# Side-chain swaps in a nanobody against aspartyl beta-hydroxylase

The target is aspartyl beta-hydroxylase from Hyphomicrobiales: MQCPDRLRLPLSFDADQLAADLVRLSATRWIDHFVTQNYEGSWSVIPLRAPAGARHPVKMIYADPTATDFEDTPMLAECPYFRAVLSSLACPLQAVRLMRLTPGSVIREHTDLDLSFERGSVRLHIPVITNAGVEFDLNRRRVIMEAGSCWYLRLSDPHRVANRGETDRVHLVIDAAVNDWVASLFAAAMRE

The starting nanobody, numbered sequentially along its chain: DVQLVESGGGLVQPGGSLRLSCAASGDTSFILILGWYRQAPGKQRELVATIYIRGDTEYADSVKGRFTISRDNAKNTVYLQMNSLRPEDTAVYYCNADKYVFGDQIKKYWGQGTLVTVSS

The predicted pose of the binder on its target:
Amino acid sequence: MQCPDRLRLPLSFDADQLAADLVRLSATRWIDHFVTQNYEGSWSVIPLRAPAGARHPVKMIYADPTATDFEDTPMLAECPYFRAVLSSLACPLQAVRLMRLTPGSVIREHTDLDLSFERGSVRLHIPVITNAGVEFDLNRRRVIMEAGSCWYLRLSDPHRVANRGETDRVHLVIDAAVNDWVASLFAAAMRE
Amino acid sequence: DVQLVESGGGLVQPGGSLRLSCAASGDTSFILILGWYRQAPGKQRELVATIYIRGDTEYADSVKGRFTISRDNAKNTVYLQMNSLRPEDTAVYYCNADKYVFGDQIKKYWGQGTLVTVSS
Repeated sequence: MQCPDRLRLPLSFDADQLAADLVRLSATRWIDHFVTQNYEGSWSVIPLRAPAGARHPVKMIYADPTATDFEDTPMLAECPYFRAVLSSLACPLQAVRLMRLTPGSVIREHTDLDLSFERGSVRLHIPVITNAGVEFDLNRRRVIMEAGSCWYLRLSDPHRVANRGETDRVHLVIDAAVNDWVASLFAAAMRE
Repeated sequence: DVQLVESGGGLVQPGGSLRLSCAASGDTSFILILGWYRQAPGKQRELVATIYIRGDTEYADSVKGRFTISRDNAKNTVYLQMNSLRPEDTAVYYCNADKYVFGDQIKKYWGQGTLVTVSS
């Protein structure tokens, strides 16, 4: 059975509580993405889980794909609802990040290395705040994701993101290892 | 798709100095971290010095005040100035580059190493 390139998972989270946790985080916690050739505008990250021992901002937001040990950052401790969301996922968690794209900003079309169900590591997206001007294109077809929804996206396929709206777009982005729980969750989503 | 070549190793007396160089070639775009590691016989490879994309540096405690990492972006070269050398600094020294790959990940590249021997 072949997994599609996009799945809305049968998980739903309280958008107001997601946004409330986002507000608890200081604006100084955002780390600008260091590879500016890949985007226009402002693309920034708050690491919530990072490889164990990572302290420098570069090491906290860019993970060695061979890393096997991850730990919560101090920023996650400020976020009781994000902790509850992560605790509800019965799978091994890897990197967890908030990713912000400001109005007018664009992440150029690209592919991510080895992020697919078939490869054993998935990247889940939960919009925290979003707007109607957000364009998330995967395989050159738009994905519309509402706040509080949870999505699998096969980001090893070509994708781009633009925020054509007037407010920030922030996603809670969760890397996780595939286990039986994840496989069952995906099978249930595919039956819909 | 990044090649790293170290040079400048050799035999030196205790208290002496050496300057190691590491030339990077190939696709050197998007390198986030450059560093020097060393491995003495029978020991694990250990981090010596790091320079990040924005220019800030970090050092192992054993070398602070004696070693300085620097880079020349025009030449795609990173240097390790080693002063006040001690016998315990004897090791093969490796250059390392951590290059950004999409998906907020890195790929590590290593040089072949250059031997530094500190002995009377």

All structures and effects on binding are computed estimates, untested by experiment.

## 1. Positions 56 and 103

The first mutant has glutamate in place of Asp56, which hydrogen-bonds to target His56, and arginine in place of Gly103, which grazes target Asp112. Predicted affinity drops sharply. No reliable pose emerges, so contacts cannot explain why, and the starting design stays.

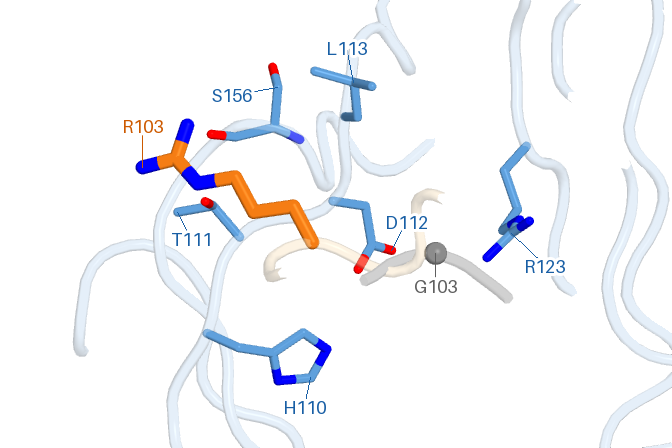
Arginine in place of Gly103, overlaid on the earlier pose near target His110, Asp112 and Arg123, with old side chains gray, new ones orange and target residues blue. Throughout, dashed lines are the polar contacts of just the one model drawn; the text counts only contacts that most of the models share.

## 2. Positions 100 and 106

Glutamate goes in place of Tyr100, which rests on target Val35 and Tyr62, and leucine in place of Ile106, which touches target Tyr62 and Asp64. This mutant is predicted to bind more tightly than the start, and both swaps carry forward. Glu100 keeps the packing while its carboxylate accepts a hydrogen bond from target Asn38. Leu106 lies against target Tyr62 and Ala63, preserving a backbone hydrogen bond to the latter. Either could be responsible.

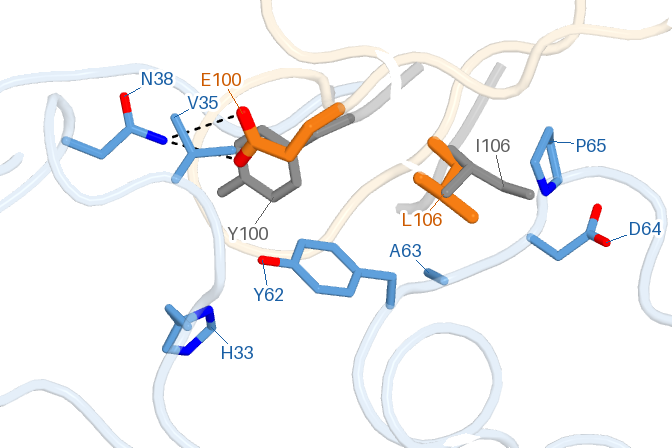
Glutamate and leucine in place of Tyr100 and Ile106, with target Val35, Asn38, Tyr62 and Ala63.

## 3. Positions 30 and 103

Here we have asparagine in place of Phe30, which contacts target Val35 and Gln37, and phenylalanine in place of Gly103, whose backbone now hydrogen-bonds to target His33. With these swaps, modeled binding is enhanced, giving a new best design so far. Asn30 keeps only Val35, while Phe103 settles against target Asn38, Trp43, Ile107, Arg108 and His110. Burying a ring there could help, though its effect is not isolated.

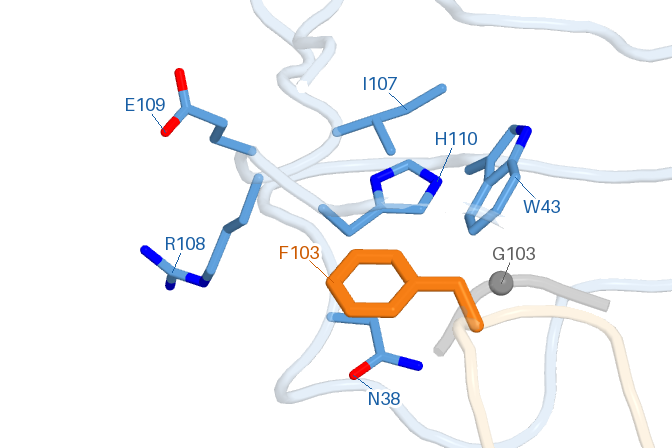
Phenylalanine in place of Gly103, with target Asn38, Trp43, Ile107, Arg108 and His110.

## 4. Positions 104 and 106

Next come glutamate in place of Asp104, which forms salt bridges with target Arg97 and Arg123, and glycine in place of Leu106, which leans on target Tyr62. The binder is predicted to be impaired, and neither swap is kept. Glu104 retains the salt bridges but loses its backbone bond to target Ala63, and Gly106 has no side chain to cover Tyr62. Both losses plausibly loosen CDR3.

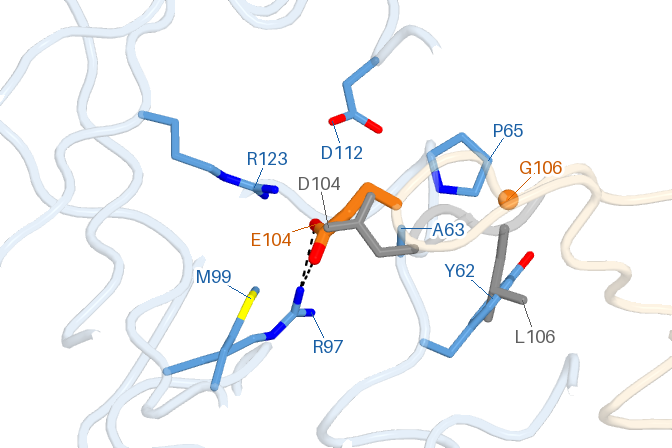
Glutamate and glycine in place of Asp104 and Leu106, with target Tyr62, Ala63, Arg97 and Arg123.

## 5. Positions 52 and 106

This mutant has glutamine in place of Tyr52, which spans target His56, Val58 and Lys59, and aspartate in place of Leu106, beside target Tyr62. Relative to the best design so far, the pair is predicted to strongly disfavor the complex and is dropped. The pose is too uncertain to read, but trading two packing side chains for polar ones probably sacrifices hydrophobic contact.

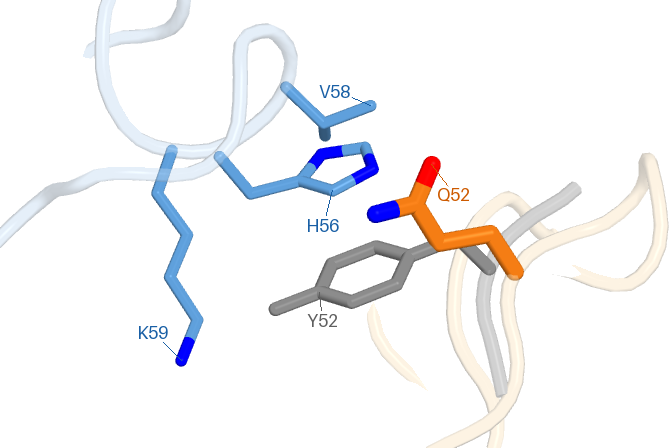
Glutamine in place of Tyr52, overlaid on the earlier pose beside target His56, Val58 and Lys59.

## 6. Positions 33 and 108

Valine goes in place of Ile33, which touches target Val58 and Lys59, and leucine in place of Lys108, which only brushes target Asp64 and Thr66. Predicted affinity is essentially unchanged, so neither is adopted. Val33 reaches the same partners despite being a carbon shorter, and Leu108 remains peripheral, which may explain the tolerance.

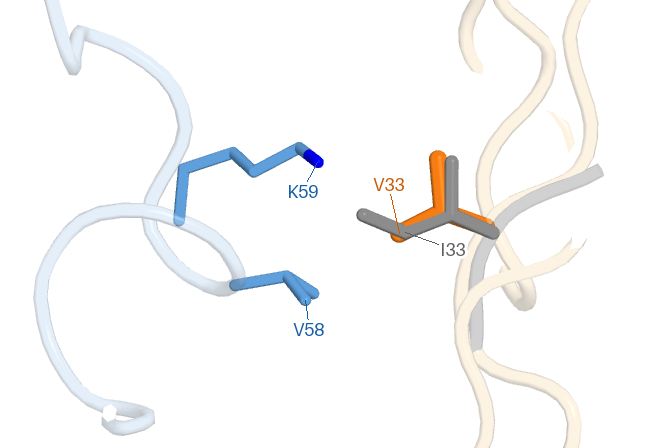
Valine in place of Ile33, with target Val58 and Lys59.

## 7. Positions 54 and 104

Now we have tryptophan in place of Arg54, which lies on target Phe34, and isoleucine in place of Asp104, the partner of target Arg97 and Arg123. The mutant is expected to bind far more loosely and is set aside. Trp54 adds target His56 and Val58, while Ile104 exchanges its salt bridges for contact with target His33, Trp43 and Tyr62. More packing need not mean a better fit: either swap may crowd its site.

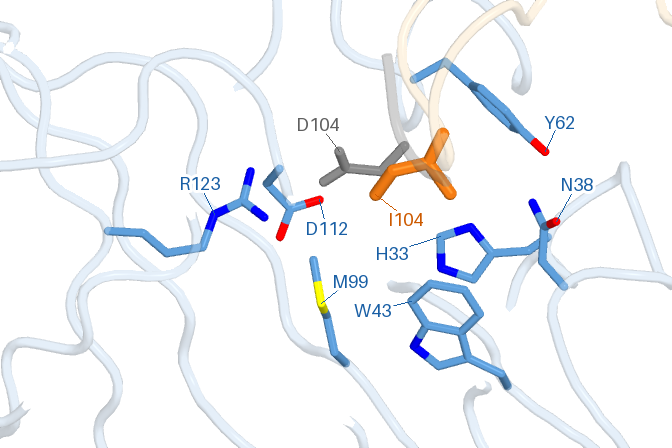
Isoleucine in place of Asp104, with target His33, Trp43, Tyr62 and Arg123.

## 8. Positions 100 and 103

Arginine goes in place of Glu100, hydrogen-bonded to target Asn38, and isoleucine in place of Phe103, which sits against target Trp43 and its neighbors. With both applied, modeled binding is reduced, and they are discarded. Arg100 hydrogen-bonds to target Gln37 and Asn38; Ile103 loses target Arg108 but gains a backbone bond to target Asp112. The contacts offer no clear explanation, though the charge reversal might contribute.

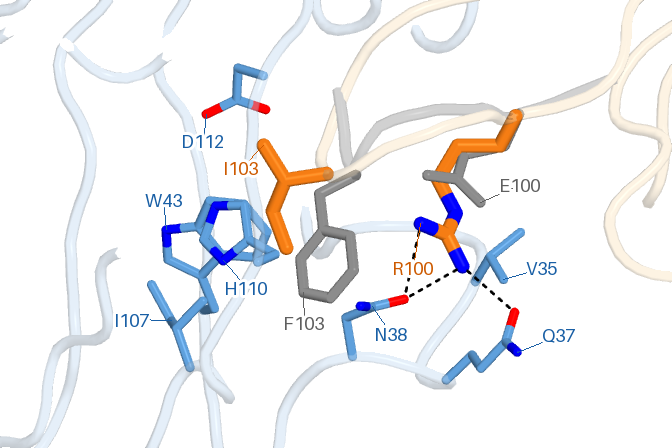
Arginine and isoleucine in place of Glu100 and Phe103, with target Gln37, Asn38, Trp43 and His110.

## 9. Positions 100 and 106

This mutant carries isoleucine in place of Glu100, which touches target Val35, Asn38 and Tyr62, and tryptophan in place of Leu106, also on Tyr62. The binder is predicted to be badly impaired, so neither stays. Ile100 cannot make the Asn38 hydrogen bond. Trp106 spreads onto target Val58 and Asp64, while the binder's Tyr52 loses Val58, suggesting that the bulky ring disturbs neighboring packing.

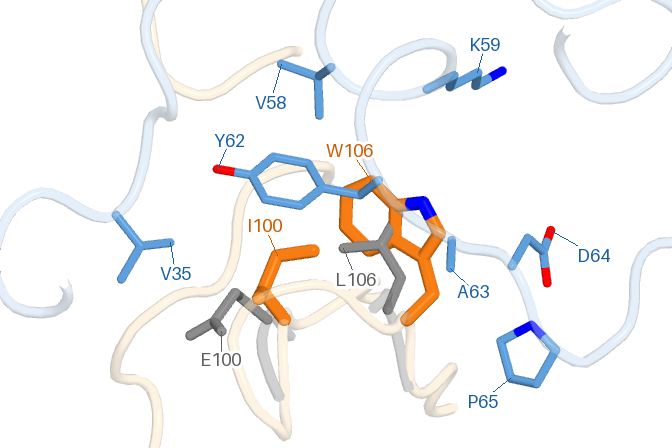
Isoleucine and tryptophan in place of Glu100 and Leu106, with target Val35, Val58, Tyr62 and Asp64.

## 10. Positions 32 and 52

Aspartate goes in place of Leu32, which nestles among target Phe34, Val58 and Tyr62, and arginine in place of Tyr52, on target His56, Val58 and Lys59. The pair is predicted to strongly disfavor complex formation and is not retained. There is no dependable pose, but burying charges against this largely nonpolar patch would likely be costly.

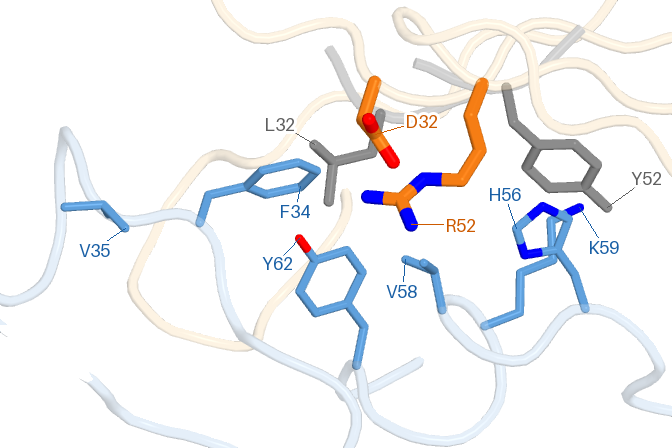
Aspartate and arginine in place of Leu32 and Tyr52, with target Phe34, His56, Val58 and Tyr62.

## 11. Positions 100 and 104

Here leucine stands in place of Glu100, bonded to target Asn38, and glycine in place of Asp104, paired with target Arg97 and Arg123. Computed affinity barely moves, and the best design so far stands. Those polar links vanish, but Leu100 still covers target Val35 and Tyr62, and Gly104 keeps the backbone bond to target Ala63. The salt bridges therefore look dispensable, perhaps because removing the aspartate also relieves repulsion from target Asp112.

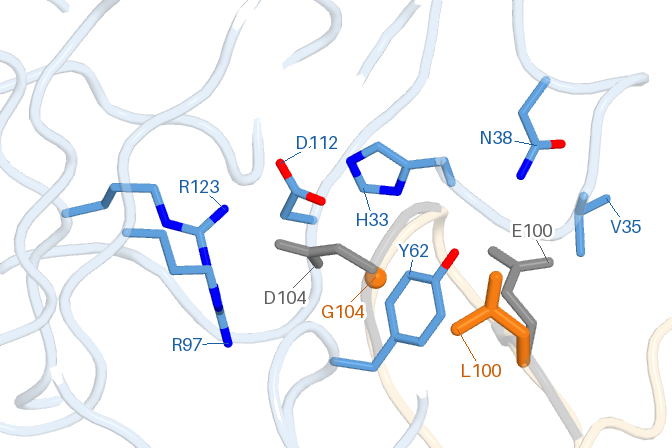
Leucine and glycine in place of Glu100 and Asp104, with target Asn38, Tyr62, Arg97 and Arg123.

## 12. Positions 102 and 106

Tyrosine goes in place of Phe102, which contacts target Asp112 and Leu113, and methionine in place of Leu106, on target Tyr62. In predicted binding, this mutant is about level with the best design so far, which stays. Both residues keep their partners, and flexible, nonpolar methionine seems a fair substitute for leucine.

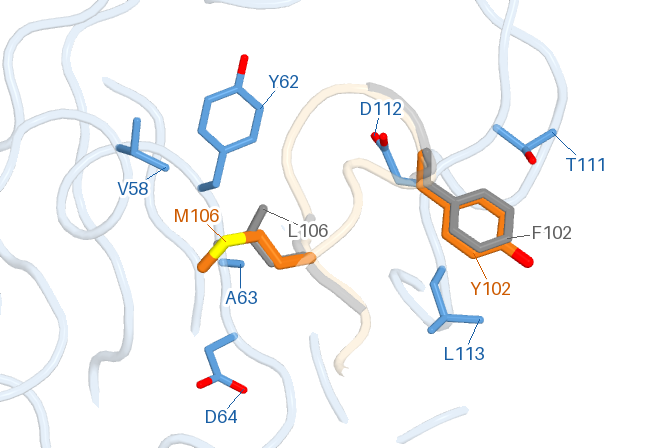
Tyrosine and methionine in place of Phe102 and Leu106, with target Tyr62, Asp112 and Leu113.

## 13. Positions 52 and 105

Next are leucine in place of Tyr52, which covers target His56, Val58 and Lys59, and phenylalanine in place of Gln105, which touches target Leu113. With these swaps, modeled binding falls steeply, and both are left behind. Phe105 adds target Ala63, Pro65, Asp112 and Leu115. Leu52, however, reaches only His56, and the binder's Asp56 loses its hydrogen bond to that histidine. Every mutant lacking Tyr52 has fared poorly, implicating the ring, though always alongside another swap.

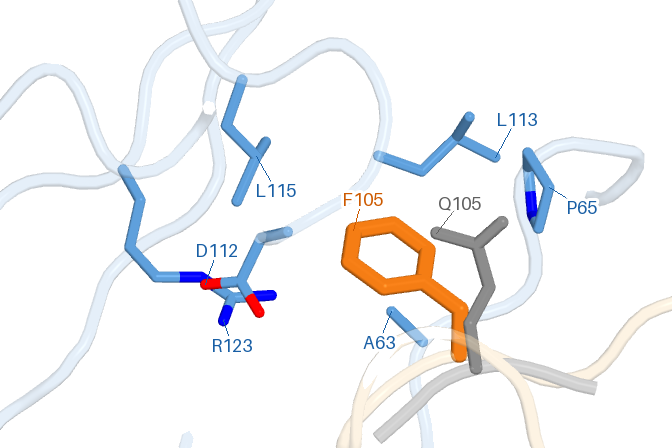
Phenylalanine in place of Gln105, with target Ala63, Pro65, Leu113 and Leu115.

## 14. Positions 56 and 103

This mutant has glutamate in place of Asp56, bonded to target His56, and glycine in place of Phe103, which packs around target Trp43, Ile107 and His110. The binder's predicted affinity is about the same, and nothing is carried forward. Glu56 keeps the hydrogen bond and adds packing on the histidine, while Gly103 makes only glancing contacts. Either the ring matters less than it appears, or Glu56 compensates. This also casts suspicion on Arg103 in the first mutant, although the background differs.

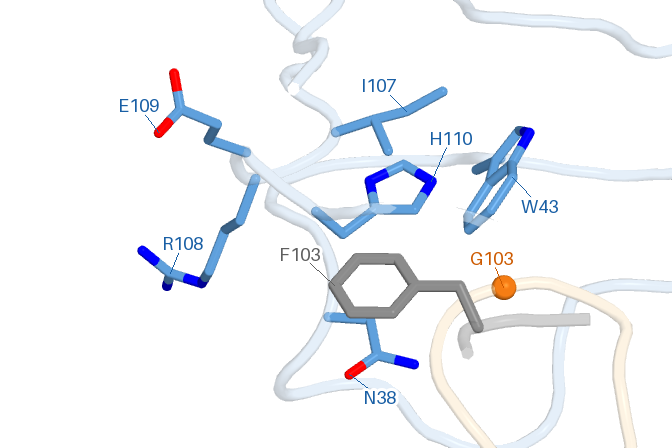
Glycine in place of Phe103, with target Asn38, Trp43, Ile107 and His110.

## 15. Positions 102 and 106

Tryptophan goes in place of Phe102, against target Asp112 and Leu113, and glutamine in place of Leu106, against target Tyr62. The pair is predicted to disfavor the complex heavily and is dropped. Trp102 shifts from Asp112 to target Thr111, and Gln106 keeps leucine's contacts. These small changes explain little, though an oversized ring or a partly buried amide could be at fault.

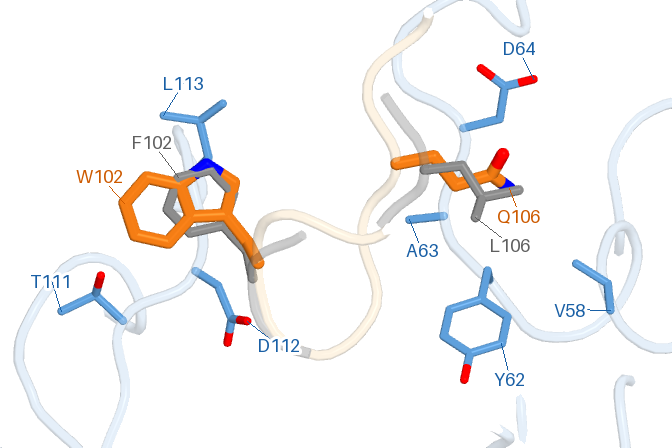
Tryptophan and glutamine in place of Phe102 and Leu106, with target Tyr62, Thr111 and Leu113.

## 16. Positions 102 and 107

Now asparagine stands in place of Phe102, on target Asp112 and Leu113, and alanine in place of Lys107, which has no lasting target contact. Predicted affinity improves, making this the best design so far. Asn102 only skims target residues 110 to 113, and Ala107 stays clear. The binder's Lys108 gains a salt bridge with target Asp64, but so it did in weaker mutants. The contacts leave the gain unexplained; shedding bulk may let CDR3 settle better.

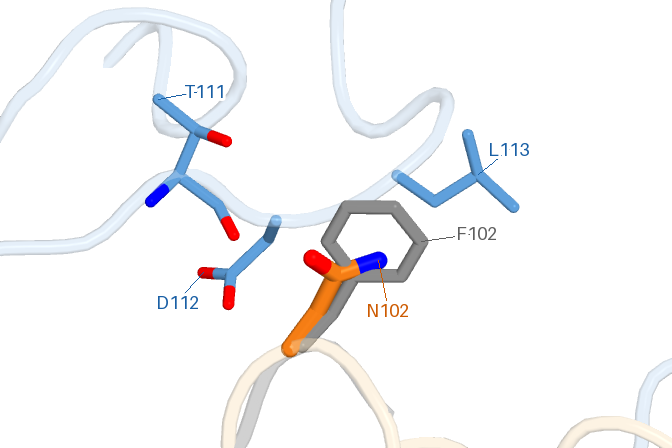
Asparagine in place of Phe102, with target Thr111, Asp112 and Leu113.

## 17. Positions 32 and 108

Isoleucine goes in place of Leu32, on target Val58 and Tyr62, and arginine in place of Lys108, which pairs with target Asp64 and touches target Thr66. This mutant is expected to bind much more loosely and is not kept. Ile32 retains its partners and Arg108 the salt bridge, but the Thr66 contact goes, and the binder's Ile33 loses target Lys59. Branching near the backbone may disturb CDR1, though such modest changes hardly account for the drop.

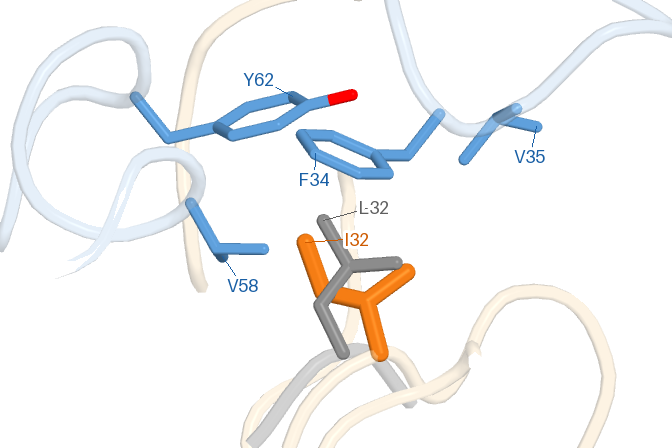
Isoleucine in place of Leu32, with target Phe34, Val35, Val58 and Tyr62.

## What this target wants

The best design overall is mutant 16, predicted to bind far better than the start. It carries Asn30, Glu100, Asn102, Phe103, Leu106 and Ala107: DVQLVESGGGLVQPGGSLRLSCAASGDTSNILILGWYRQAPGKQRELVATIYIRGDTEYADSVKGRFTISRDNAKNTVYLQMNSLRPEDTAVYYCNADKEVNFDQLAKYWGQGTLVTVSS

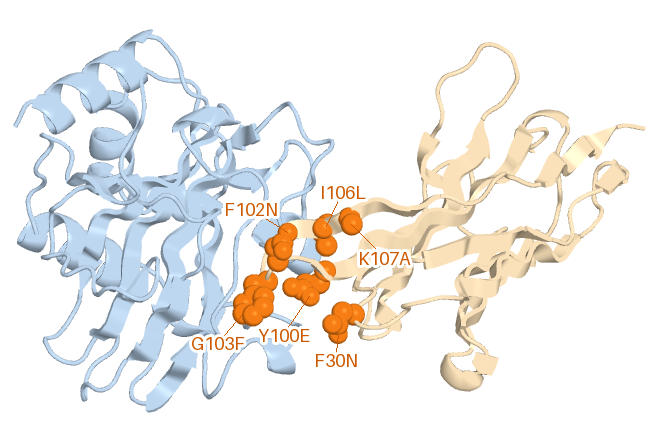
The final complex, with the target pale blue, the binder pale orange and side chains that differ from the start as orange spheres.

Because the swaps came in pairs, individual preferences are inferences. The predictions favor covering target Val58 and Tyr62 with well-fitted packing side chains: the binder's Leu32 and Tyr52, isoleucine or valine at 33, and leucine or methionine at 106. They also favor keeping the backbone bonds from binder positions 104 and 106 to target Ala63, and an acid at binder position 56 facing target His56.

Elsewhere in the binder, the models accept glutamate or leucine at 100, over target Val35 and Tyr62, and small, polar asparagine at 102. Phe103 sits well against target Trp43, and Asp104 pairs with target Arg97 and Arg123, but neither appears indispensable.

The predictions argue against replacing the binder's Leu32 or Tyr52, against glycine, polar residues or tryptophan at 106, and against arginine at 100 or 103. Nor do they reward bulk for its own sake: tryptophan at 54 or 102 and phenylalanine at 105 each appeared only in mutants modeled as much weaker.